# Designing an antibody Fv against a LysR family regulator

The target is a LysR family transcriptional regulator from Burkholderiales.

Target sequence: MELRHLRYFVAVAEELNFRRAAERVHIDQTPLSRTIRDLEEQWGVTLFVRAPRRLELTPAGIKLLVHARSLLIRLERTRCQVPPVCKHAS

Starting Fv, with heavy (H:) and light (L:) chains each numbered sequentially: VH: QVQLVQSGAEVKKPGASVKLSCKASGFTFTDYVMSWVRQAPGQGLEWMGEIDPEEGETNYAQKFQGRVTITADTSTSTAYMELSSLRSEDTAVYYCARNEYIRPPGSGGITVYYLDSWGQGTLVTVSS VL: DIQMTQSPSSLSASVGDKVTITCHASQGSYNGVAWYQQKPGKAPKPLIYATDKLQSGVPSRFSGGGSGADYTLTISSLQPEDFATYYCQQRANGVFTFGQGTKVEIK

The predicted pose of the binder on its target:
């Protein structure tokens, strides 16, 4: 599992819509959906269910979202503590 | 004013089917998922399933899978629930209800789900 | 298979009493619970959503709380119109699940 896959999970969890999440992370919907399915298979857990009208987080998905956000925030703070100061590569 | 008006009481024999209606008004019918919930005499509430009226997509409680069919007619803003192979245990008041999905401030982006508007209920009696 | 268990199943109380009803989920959903009031012959009425948010028009004597798998509904000073059956509800894995109900009766 890669950090990029966790960022994709967070996007899907926050948008609750694969199309909007794909737009947000700048990839096509098909590879995004595959990445989420592969994550679920690798962990042996269901993170989303499809309900009428909207994608829905499972209890496990909600727990992962909380931890994933915390992890990604901590990684960004750590990166900002390593010189140079928080700058994007051009 | 949100209103859900249900069809009248039904009396059925075991093995028959029943189809109930729920006419919505006061909101855009295709914007909301609709649920069906039943309550046997003196018992609690039991969710049966739901439909997205715009796409016709359904989701049924496992207990009713194979016996329940929920449909919607967007031209009349009416949801329907059909229950087949009726048994005496299916004697109950059947409610339609509107699903609400919201993301409250301070929830960390977590969506909450509840049934914000209910029909008056339809009694279905199954007896020999 | 998520089950919602309410306690007590019934209670007798007097006008002015503080009433607390609990709801235990066999598996916490972490997206909160809703509470409904139902009077005989009537449809349920939402009281509380998102664990502690009052539905519009619900008196402030009603409050909700809890987290994870354990939730409460409190009526701070019971009124004559509050004698009813109360249900908790959660949504998990695409399914609405209700508690078995708590009947609040006049003493």
């Amino acid at each position: 599992m890669e950090l990029r896959h966790l960022r994709y999970f967070v996007a899907v969890a926050e948008e609750l819509n694969f199309r909007r999440a794909a737009e947000r992370v700048h990839i096509d919907q098909t590879p995004l959906s595959r990445t989420i399915r592969d994550l679920e298979e690798q962990w042996g857990v269901t993170l989303f269910v499809r309900a009428p009208r909207r994608l829905e987080l499972t209890p496990a998905g909600i727990k992962l979202l909380v931890h994933a956000r915390s992890l990604l925030i901590r990684l960004e703070r750590t990166r900002c503590q390593v010189p140079p100061v928080c700058k994007h590569a051009s | 004013q949100v209103q859900l008006v249900q069809s009248g009481a039904e009396v059925k024999k075991p093995g028959a089917s029943v189809k109930l209606s729920c006419k919505a008004s006061g909101f855009t019918f295709t914007d909301y998922v609709m649920s069906w919930v039943r309550q046997a005499p003196g018992q609690g509430l039991e969710w049966m399933g739901e439909i997205d009226p715009e796409e016709g997509e359904t989701n049924y409680a496992q207990k009713f899978q194979g016996r329940v069919t929920i449909t919607a007619d967007t031209s009349t803003s009416t949801a329907y629930m059909e229950l087949s192979s009726l048994r005496s245990e299916d004697t109950a008041v059947y409610y339609c209800a509107r699903n609400e999905y919201i993301r409250p401030p301070g929830s960390g982006g977590i969506t909450v789900y509840y049934l914000d508007s209910w029909g008056q209920g339809t009694l279905v009696t199954v007896s020999s | 298979d998520i089950q919602m268990t309410q306690s007590p199943s019934s209670l007798s109380a007097s006008v002015g009493d503080k009433v607390t009803i609990t709801c235990h989920a066999s598996q916490g959903s972490y997206n909160g619970v809703a509470w409904y009031q139902q009077k005989p012959g009537k449809a349920p009425k939402p009281l509380i959503y998102a664990t502690d948010k009052l539905q519009s028009g619900v008196p402030s004597r009603f409050s909700g709380g809890g987290s994870g798998a354990d939730y409460t509904l409190t009526i701070s000073s019971l009124q004559p119109e509050d004698f009813a059956t109360y249900y908790c509800q959660q949504r998990a894995n695409g399914v609405f699940t209700f508690g078995q109900g708590t009947k609040v009766e006049i003493k």

All structures here are computed, and each effect on binding is a judgement drawn from a prediction model's rating of the interface, not a measurement.

## The heavy-chain loops and neighbouring light-chain sites

What happens when H:Ile51Tyr in CDR-H2 is combined with H:Ile110His in CDR-H3?

Result: Predicted affinity decreases sharply relative to the template, the best design so far, which remains the starting Fv. In it, H:Ile110 rests against target Ile62, while H:Ile51 only grazes target Pro52. The variant cannot be placed reliably. A polar histidine may suit the hydrophobic Ile62 poorly, but either change could be responsible.

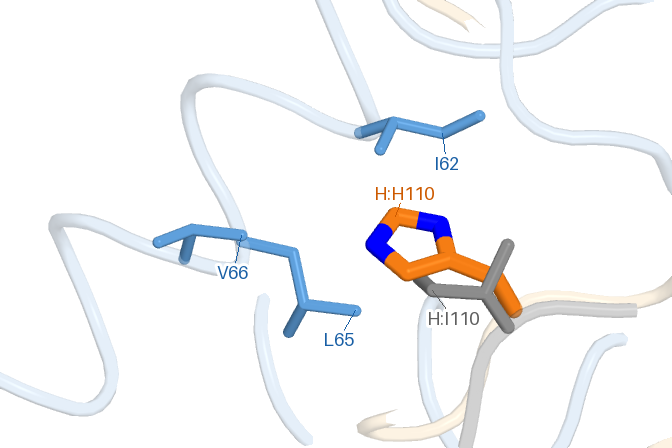
H:Ile110His laid onto the earlier pose beside target Ile62, Leu65 and Val66, with the old side chain gray, the new one orange and the target blue. Each close-up shows one of several predicted models, with close polar atoms joined by dashes; only those that persist from model to model count as bonds in the text.

How does H:Thr58Ile in CDR-H2 fare?

Result: It is predicted to diminish binding and is dropped. The threonine hardly reaches target Pro52, and the variant has no dependable pose, so contacts do not explain the loss. Isoleucine may be a little too bulky here.

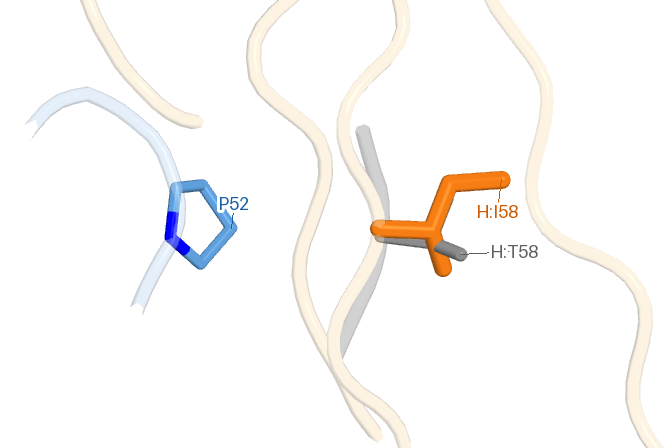
H:Thr58Ile, shown with target Pro52.

What follows from pairing H:Arg103Lys in CDR-H3 with L:Asn93His in CDR-L3?

Result: Predicted affinity decreases, and the template stays. H:Arg103 donates a hydrogen bond to the backbone of target Glu14, and L:Asn93 brushes target Val49, Thr58 and Pro59. Lysine keeps the charge with less reach, while histidine introduces a ring. With the variant's placement uncertain and both changes made together, neither can be singled out.

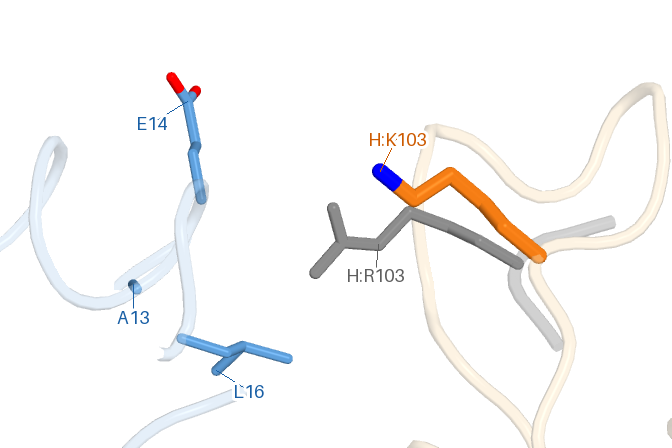
H:Arg103Lys laid onto the earlier pose, near target Ala13, Glu14 and Leu16.

What if H:Arg103Glu comes with L:Asn31Thr in CDR-L1?

Result: Predicted affinity is about the same, and neither change is kept. The glutamate gives up the hydrogen bond to target Glu14 and finds no lasting partner. L:Thr31 lies against target Ile62 as the asparagine does. This suggests that the arginine's bond is dispensable, unless the threonine compensates for it.

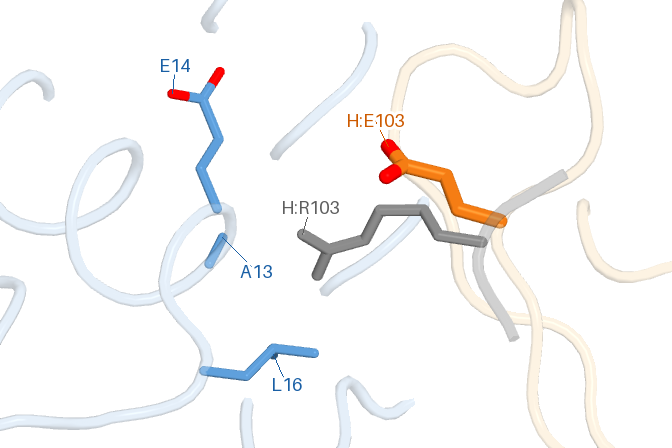
H:Arg103Glu, with target Ala13, Glu14 and Leu16.

What does L:Asn93Arg do on its own?

Result: It is predicted to diminish binding greatly and is discarded. The asparagine sits at the edge of target Val49, Thr58 and Pro59, and no reliable pose emerges with arginine. A plausible reading is that this uncharged, largely nonpolar patch offers nothing to repay the cost of stripping water from a charged group.

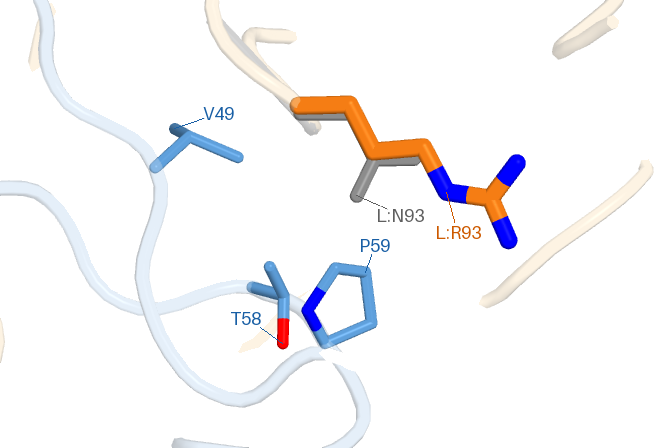
L:Asn93Arg laid onto the earlier pose, beside target Val49, Thr58 and Pro59.

How does the design respond to H:Gly108Pro and H:Thr111Val, both in CDR-H3?

Result: The pair is predicted to boost binding, and this variant becomes the template. H:Gly108 offers only a backbone hydrogen bond to target Arg69, whereas proline nestles against both Glu14 and Arg69 on the target's helices. Position H:111 just skims target Leu16 with either residue. Elsewhere, L:Gln27 gains contact with target Pro59. Proline's added surface and restricted backbone may steady the loop, though its effect is not separated from the valine's.

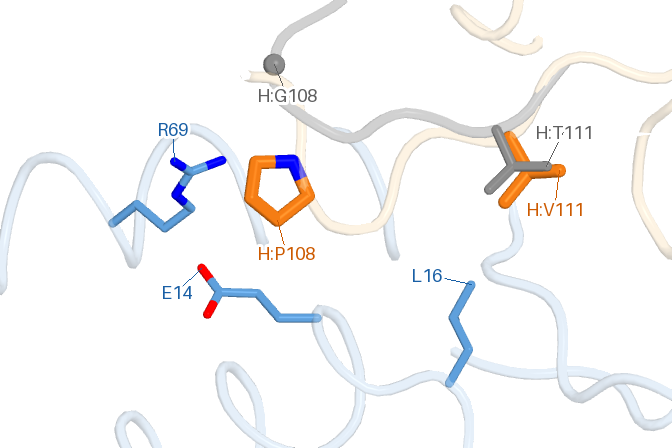
H:Gly108Pro and H:Thr111Val with target Glu14, Leu16 and Arg69, the old binder laid onto the new pose.

## Around target Pro52 and Pro59

What is the effect of L:Gly28Met in CDR-L1?

Result: Predicted affinity holds roughly level, so the template is retained. The glycine lightly touches target Pro59, while methionine makes no consistent contact, so its hydrophobic side chain appears to go unused. A new hydrogen bond from the L:Gly94 backbone to target Glu56 brings no evident net gain.

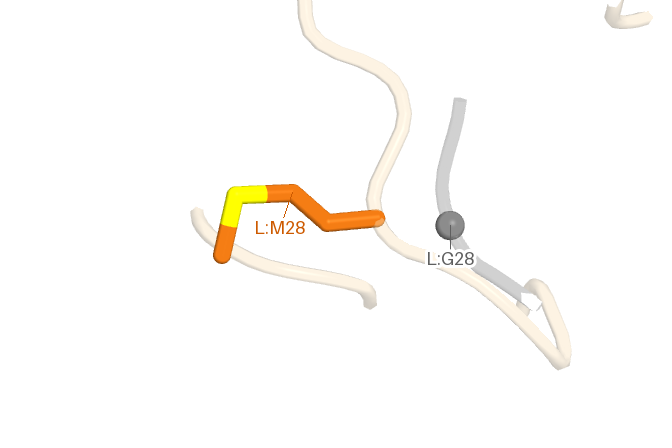
L:Gly28Met, with no target residue close enough to draw.

What about H:Glu50Phe in CDR-H2 together with L:Gly28Tyr?

Result: Predicted affinity decreases steeply, and both are dropped. In the template, H:Glu50 lies against target Pro52 and L:Gly28 borders target Pro59. The variant has no trustworthy pose. Aromatic rings often stack well on proline, but here one or both may lack room or distort a loop.

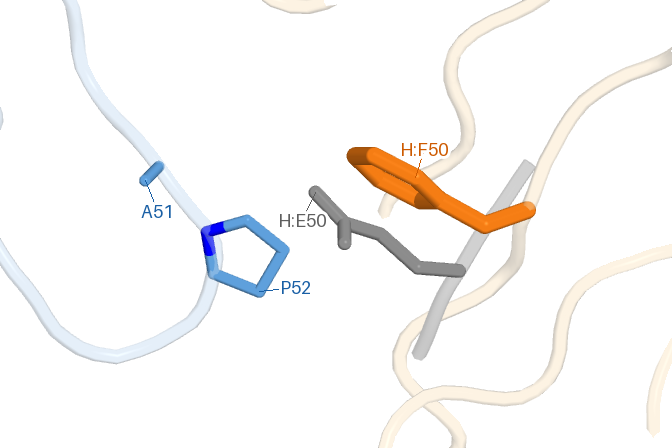
H:Glu50Phe, with target Ala51 and Pro52.

How do H:Ile51Glu and the CDR-L3 change L:Gly94Ser perform together?

Result: They are predicted to diminish binding severely, leaving the template as it is. Position H:51 loses its faint contact with target Pro52, and neighbouring H:Asp52 stops packing against that proline. L:Ser94 grazes target Arg50 and Ala51 as well as the glycine's neighbours, target Val49 and Glu56. A charge at H:51 may unsettle CDR-H2, or serine may crowd CDR-L3.

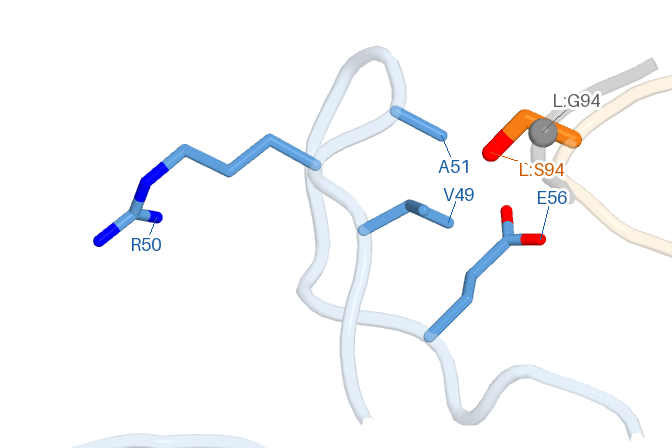
L:Gly94Ser among target Val49, Arg50, Ala51 and Glu56.

What comes of H:Glu57Ile in CDR-H2?

Result: Predicted affinity decreases, so glutamate stays. Both side chains sit against target Pro52, and that contact does not account for the difference. Possibly an acid better complements this basic stretch of the target, which includes Arg50, Arg53 and Arg54.

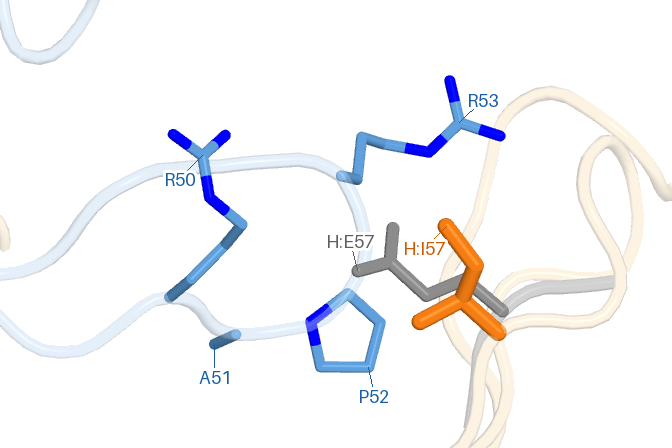
H:Glu57Ile, with target Arg50, Ala51, Pro52 and Arg53.

## Around target Arg53 and Arg54

What does H:Tyr101Glu in CDR-H3 do?

Result: Predicted affinity increases, and the change joins the template. Tyrosine lies alongside target Arg54. Glutamate preserves that packing and adds a salt bridge, which probably explains the gain. The hydrogen bond from H:Arg103 to the backbone of target Glu14 disappears, again suggesting that the interface can do without it.

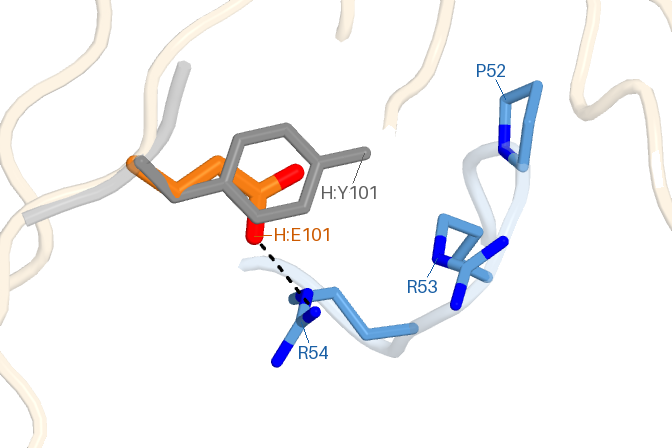
H:Tyr101Glu, with target Pro52, Arg53 and Arg54.

What happens with H:Glu101Phe and H:Pro108Gly together?

Result: A large decrease in predicted affinity follows, and neither is adopted. Phenylalanine still leans on target Arg54 but cannot form the salt bridge. Glycine keeps a backbone hydrogen bond to target Arg69 but loses proline's packing against that residue and target Glu14.

Meanwhile, H:Arg103 regains its bond to target Glu14 and is no longer close to the like-charged target Arg54, and L:Arg91 adds packing against target Glu56. These apparently fail to offset the losses, whose separate costs are unknown.

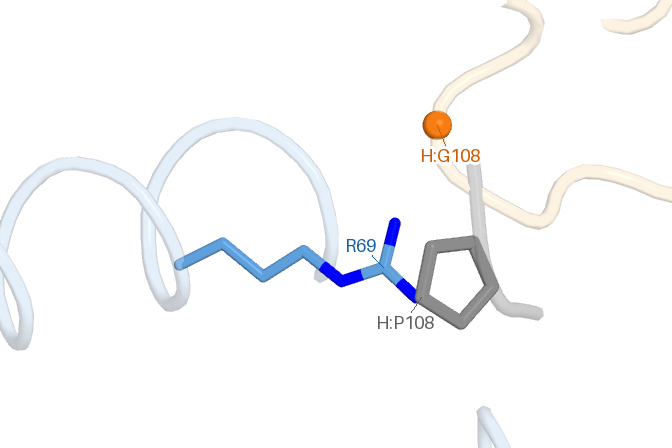
H:Pro108Gly beside target Arg69, the old binder laid onto the new pose.

How does a variant with H:Asp31Tyr in CDR-H1 and H:Asp52Gln in CDR-H2 compare?

Result: The changes are predicted to diminish binding markedly and are set aside. H:Asp52 contacts target Pro52 and Arg53 and forms a salt bridge with the latter, which H:Asp31 scarcely reaches. The variant's position is unresolved. Removing negative charge near target Arg53 is a likely cause, although tyrosine's bulk could also matter.

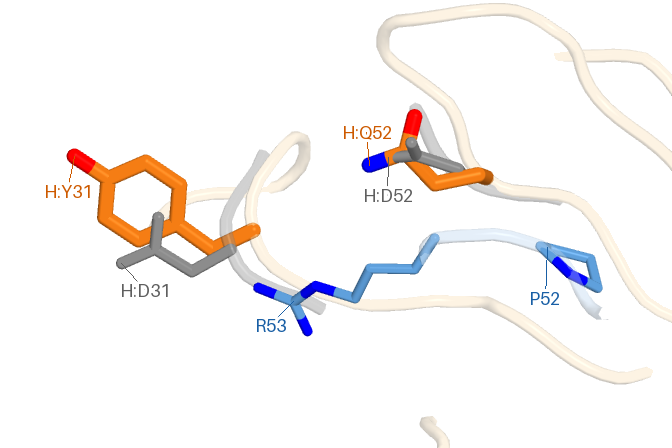
H:Asp52Gln and H:Asp31Tyr, with target Pro52 and Arg53.

## CDR-L3 and the heavy-chain rim

What is the outcome of L:Asn93Tyr?

Result: It is predicted to boost binding and is carried into the template. Where asparagine merely brushes target Val49, Thr58 and Pro59, tyrosine settles against Thr58 and Pro59. A broad, neutral ring seems to suit this surface better than a charged arginine does. The earlier histidine is smaller and comes with a second change, so it says little about rings in general.

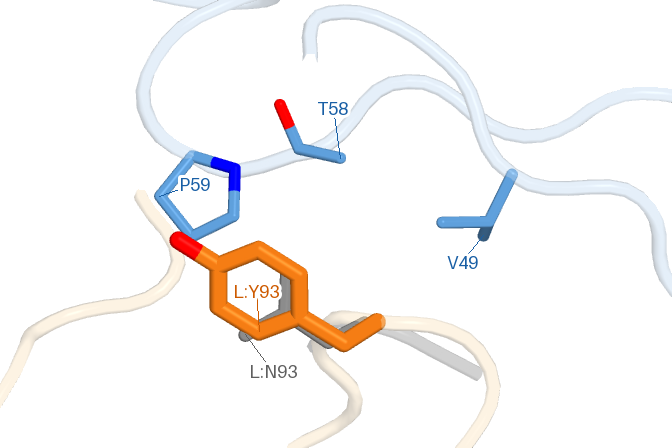
L:Asn93Tyr, with target Val49, Thr58 and Pro59.

What do H:Asp31Ser and L:Gly94Ile do in combination?

Result: Predicted affinity decreases greatly, and the template stands. Both original residues make only marginal contact, H:Asp31 with target Arg53 and L:Gly94 with target Val49 and Glu56. The variant yields no convincing pose. A branched side chain may strain CDR-L3, and losing an acid near the arginine may contribute.

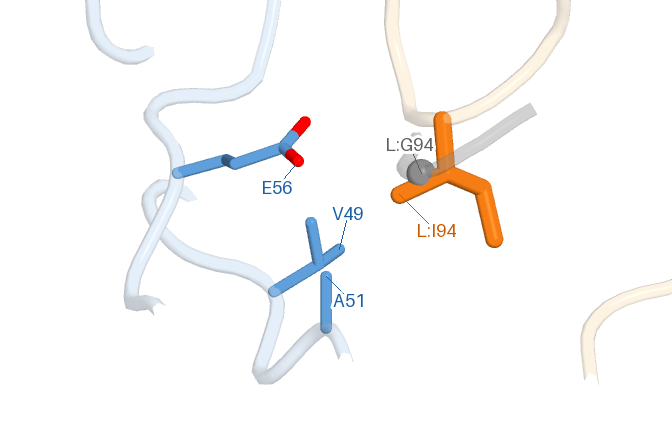
L:Gly94Ile, with target Val49, Ala51 and Glu56.

How does L:Gly94Thr fare alone?

Result: It is predicted to diminish binding strongly, so glycine is kept. Threonine turns a glancing approach into packing against target Val49 and Ala51, and L:Gln27 picks up contact with target Pro59, so the contacts do not explain the loss. The loop may need a backbone shape that glycine adopts easily, which would also fit the serine and isoleucine variants.

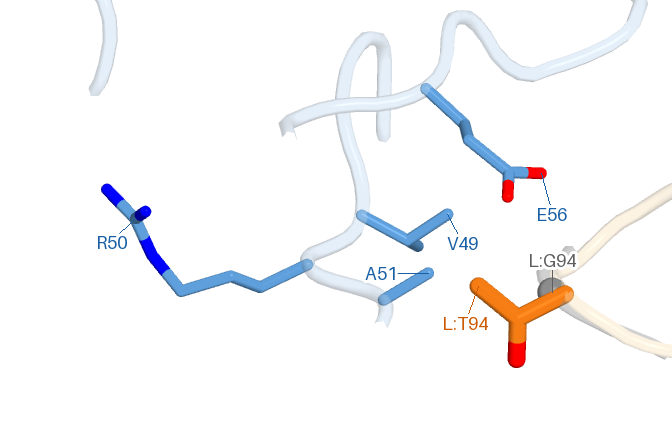
L:Gly94Thr, with target Val49, Arg50, Ala51 and Glu56.

What follows from H:Thr58Val?

Result: Predicted affinity is essentially unchanged, and the template keeps threonine. Either residue only skirts target Pro52. Other shifts may cancel out: H:Glu57 gains a hydrogen bond to the backbone of target Arg53, H:Pro108 loses its packing against target Arg69, and L:Arg91 replaces H:Arg103 as the positive charge near target Arg54. Valine is close to threonine in size, perhaps explaining why it is tolerated where isoleucine is not.

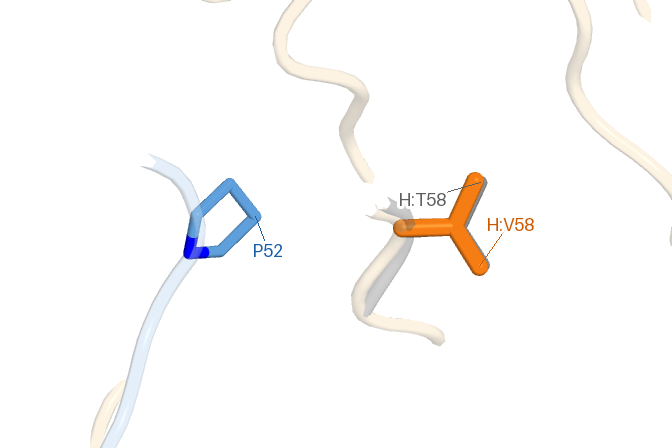
H:Thr58Val, shown with target Pro52.

## The whole interface

The best design carries H:Tyr101Glu, H:Gly108Pro, H:Thr111Val and L:Asn93Tyr. Its predicted affinity is far higher than that of the starting Fv, and its interface is modelled with moderate confidence.

Final design: VH: QVQLVQSGAEVKKPGASVKLSCKASGFTFTDYVMSWVRQAPGQGLEWMGEIDPEEGETNYAQKFQGRVTITADTSTSTAYMELSSLRSEDTAVYYCARNEEIRPPGSPGIVVYYLDSWGQGTLVTVSS VL: DIQMTQSPSSLSASVGDKVTITCHASQGSYNGVAWYQQKPGKAPKPLIYATDKLQSGVPSRFSGGGSGADYTLTISSLQPEDFATYYCQQRAYGVFTFGQGTKVEIK

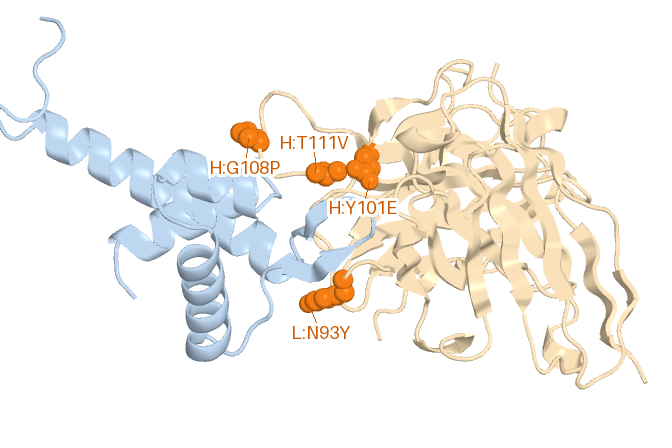
The final complex, with the target pale blue, the binder pale orange and side chains that differ from the start as orange spheres.

The predictions favor complementary charges along the target's stretch from Arg53 to Glu56. Acids at H:52 and H:54 meet target Arg53, an acid at H:101 meets target Arg54, and L:Arg91 pairs with target Glu56. H:Glu50, H:Glu57 and H:Asn59 surround target Pro52, with glutamate preferred to isoleucine at H:57.

On and beside the target's helices, they favor uncharged side chains that pack closely. L:Tyr93 covers target Thr58 and Pro59, L:Tyr30 spans target Pro59, Ile62 and Lys63, and H:Ile110 also meets Ile62. H:Pro108, introduced together with H:Val111, rests against target Glu14 and Arg69.

They argue against arginine at L:93, isoleucine at H:58 and replacing L:Gly94, even when a replacement adds contact. Less certainly, because the evidence comes from paired changes, they favor leaving H:Asp31, H:Glu50, H:Ile51, H:Asp52 and H:Ile110 in place.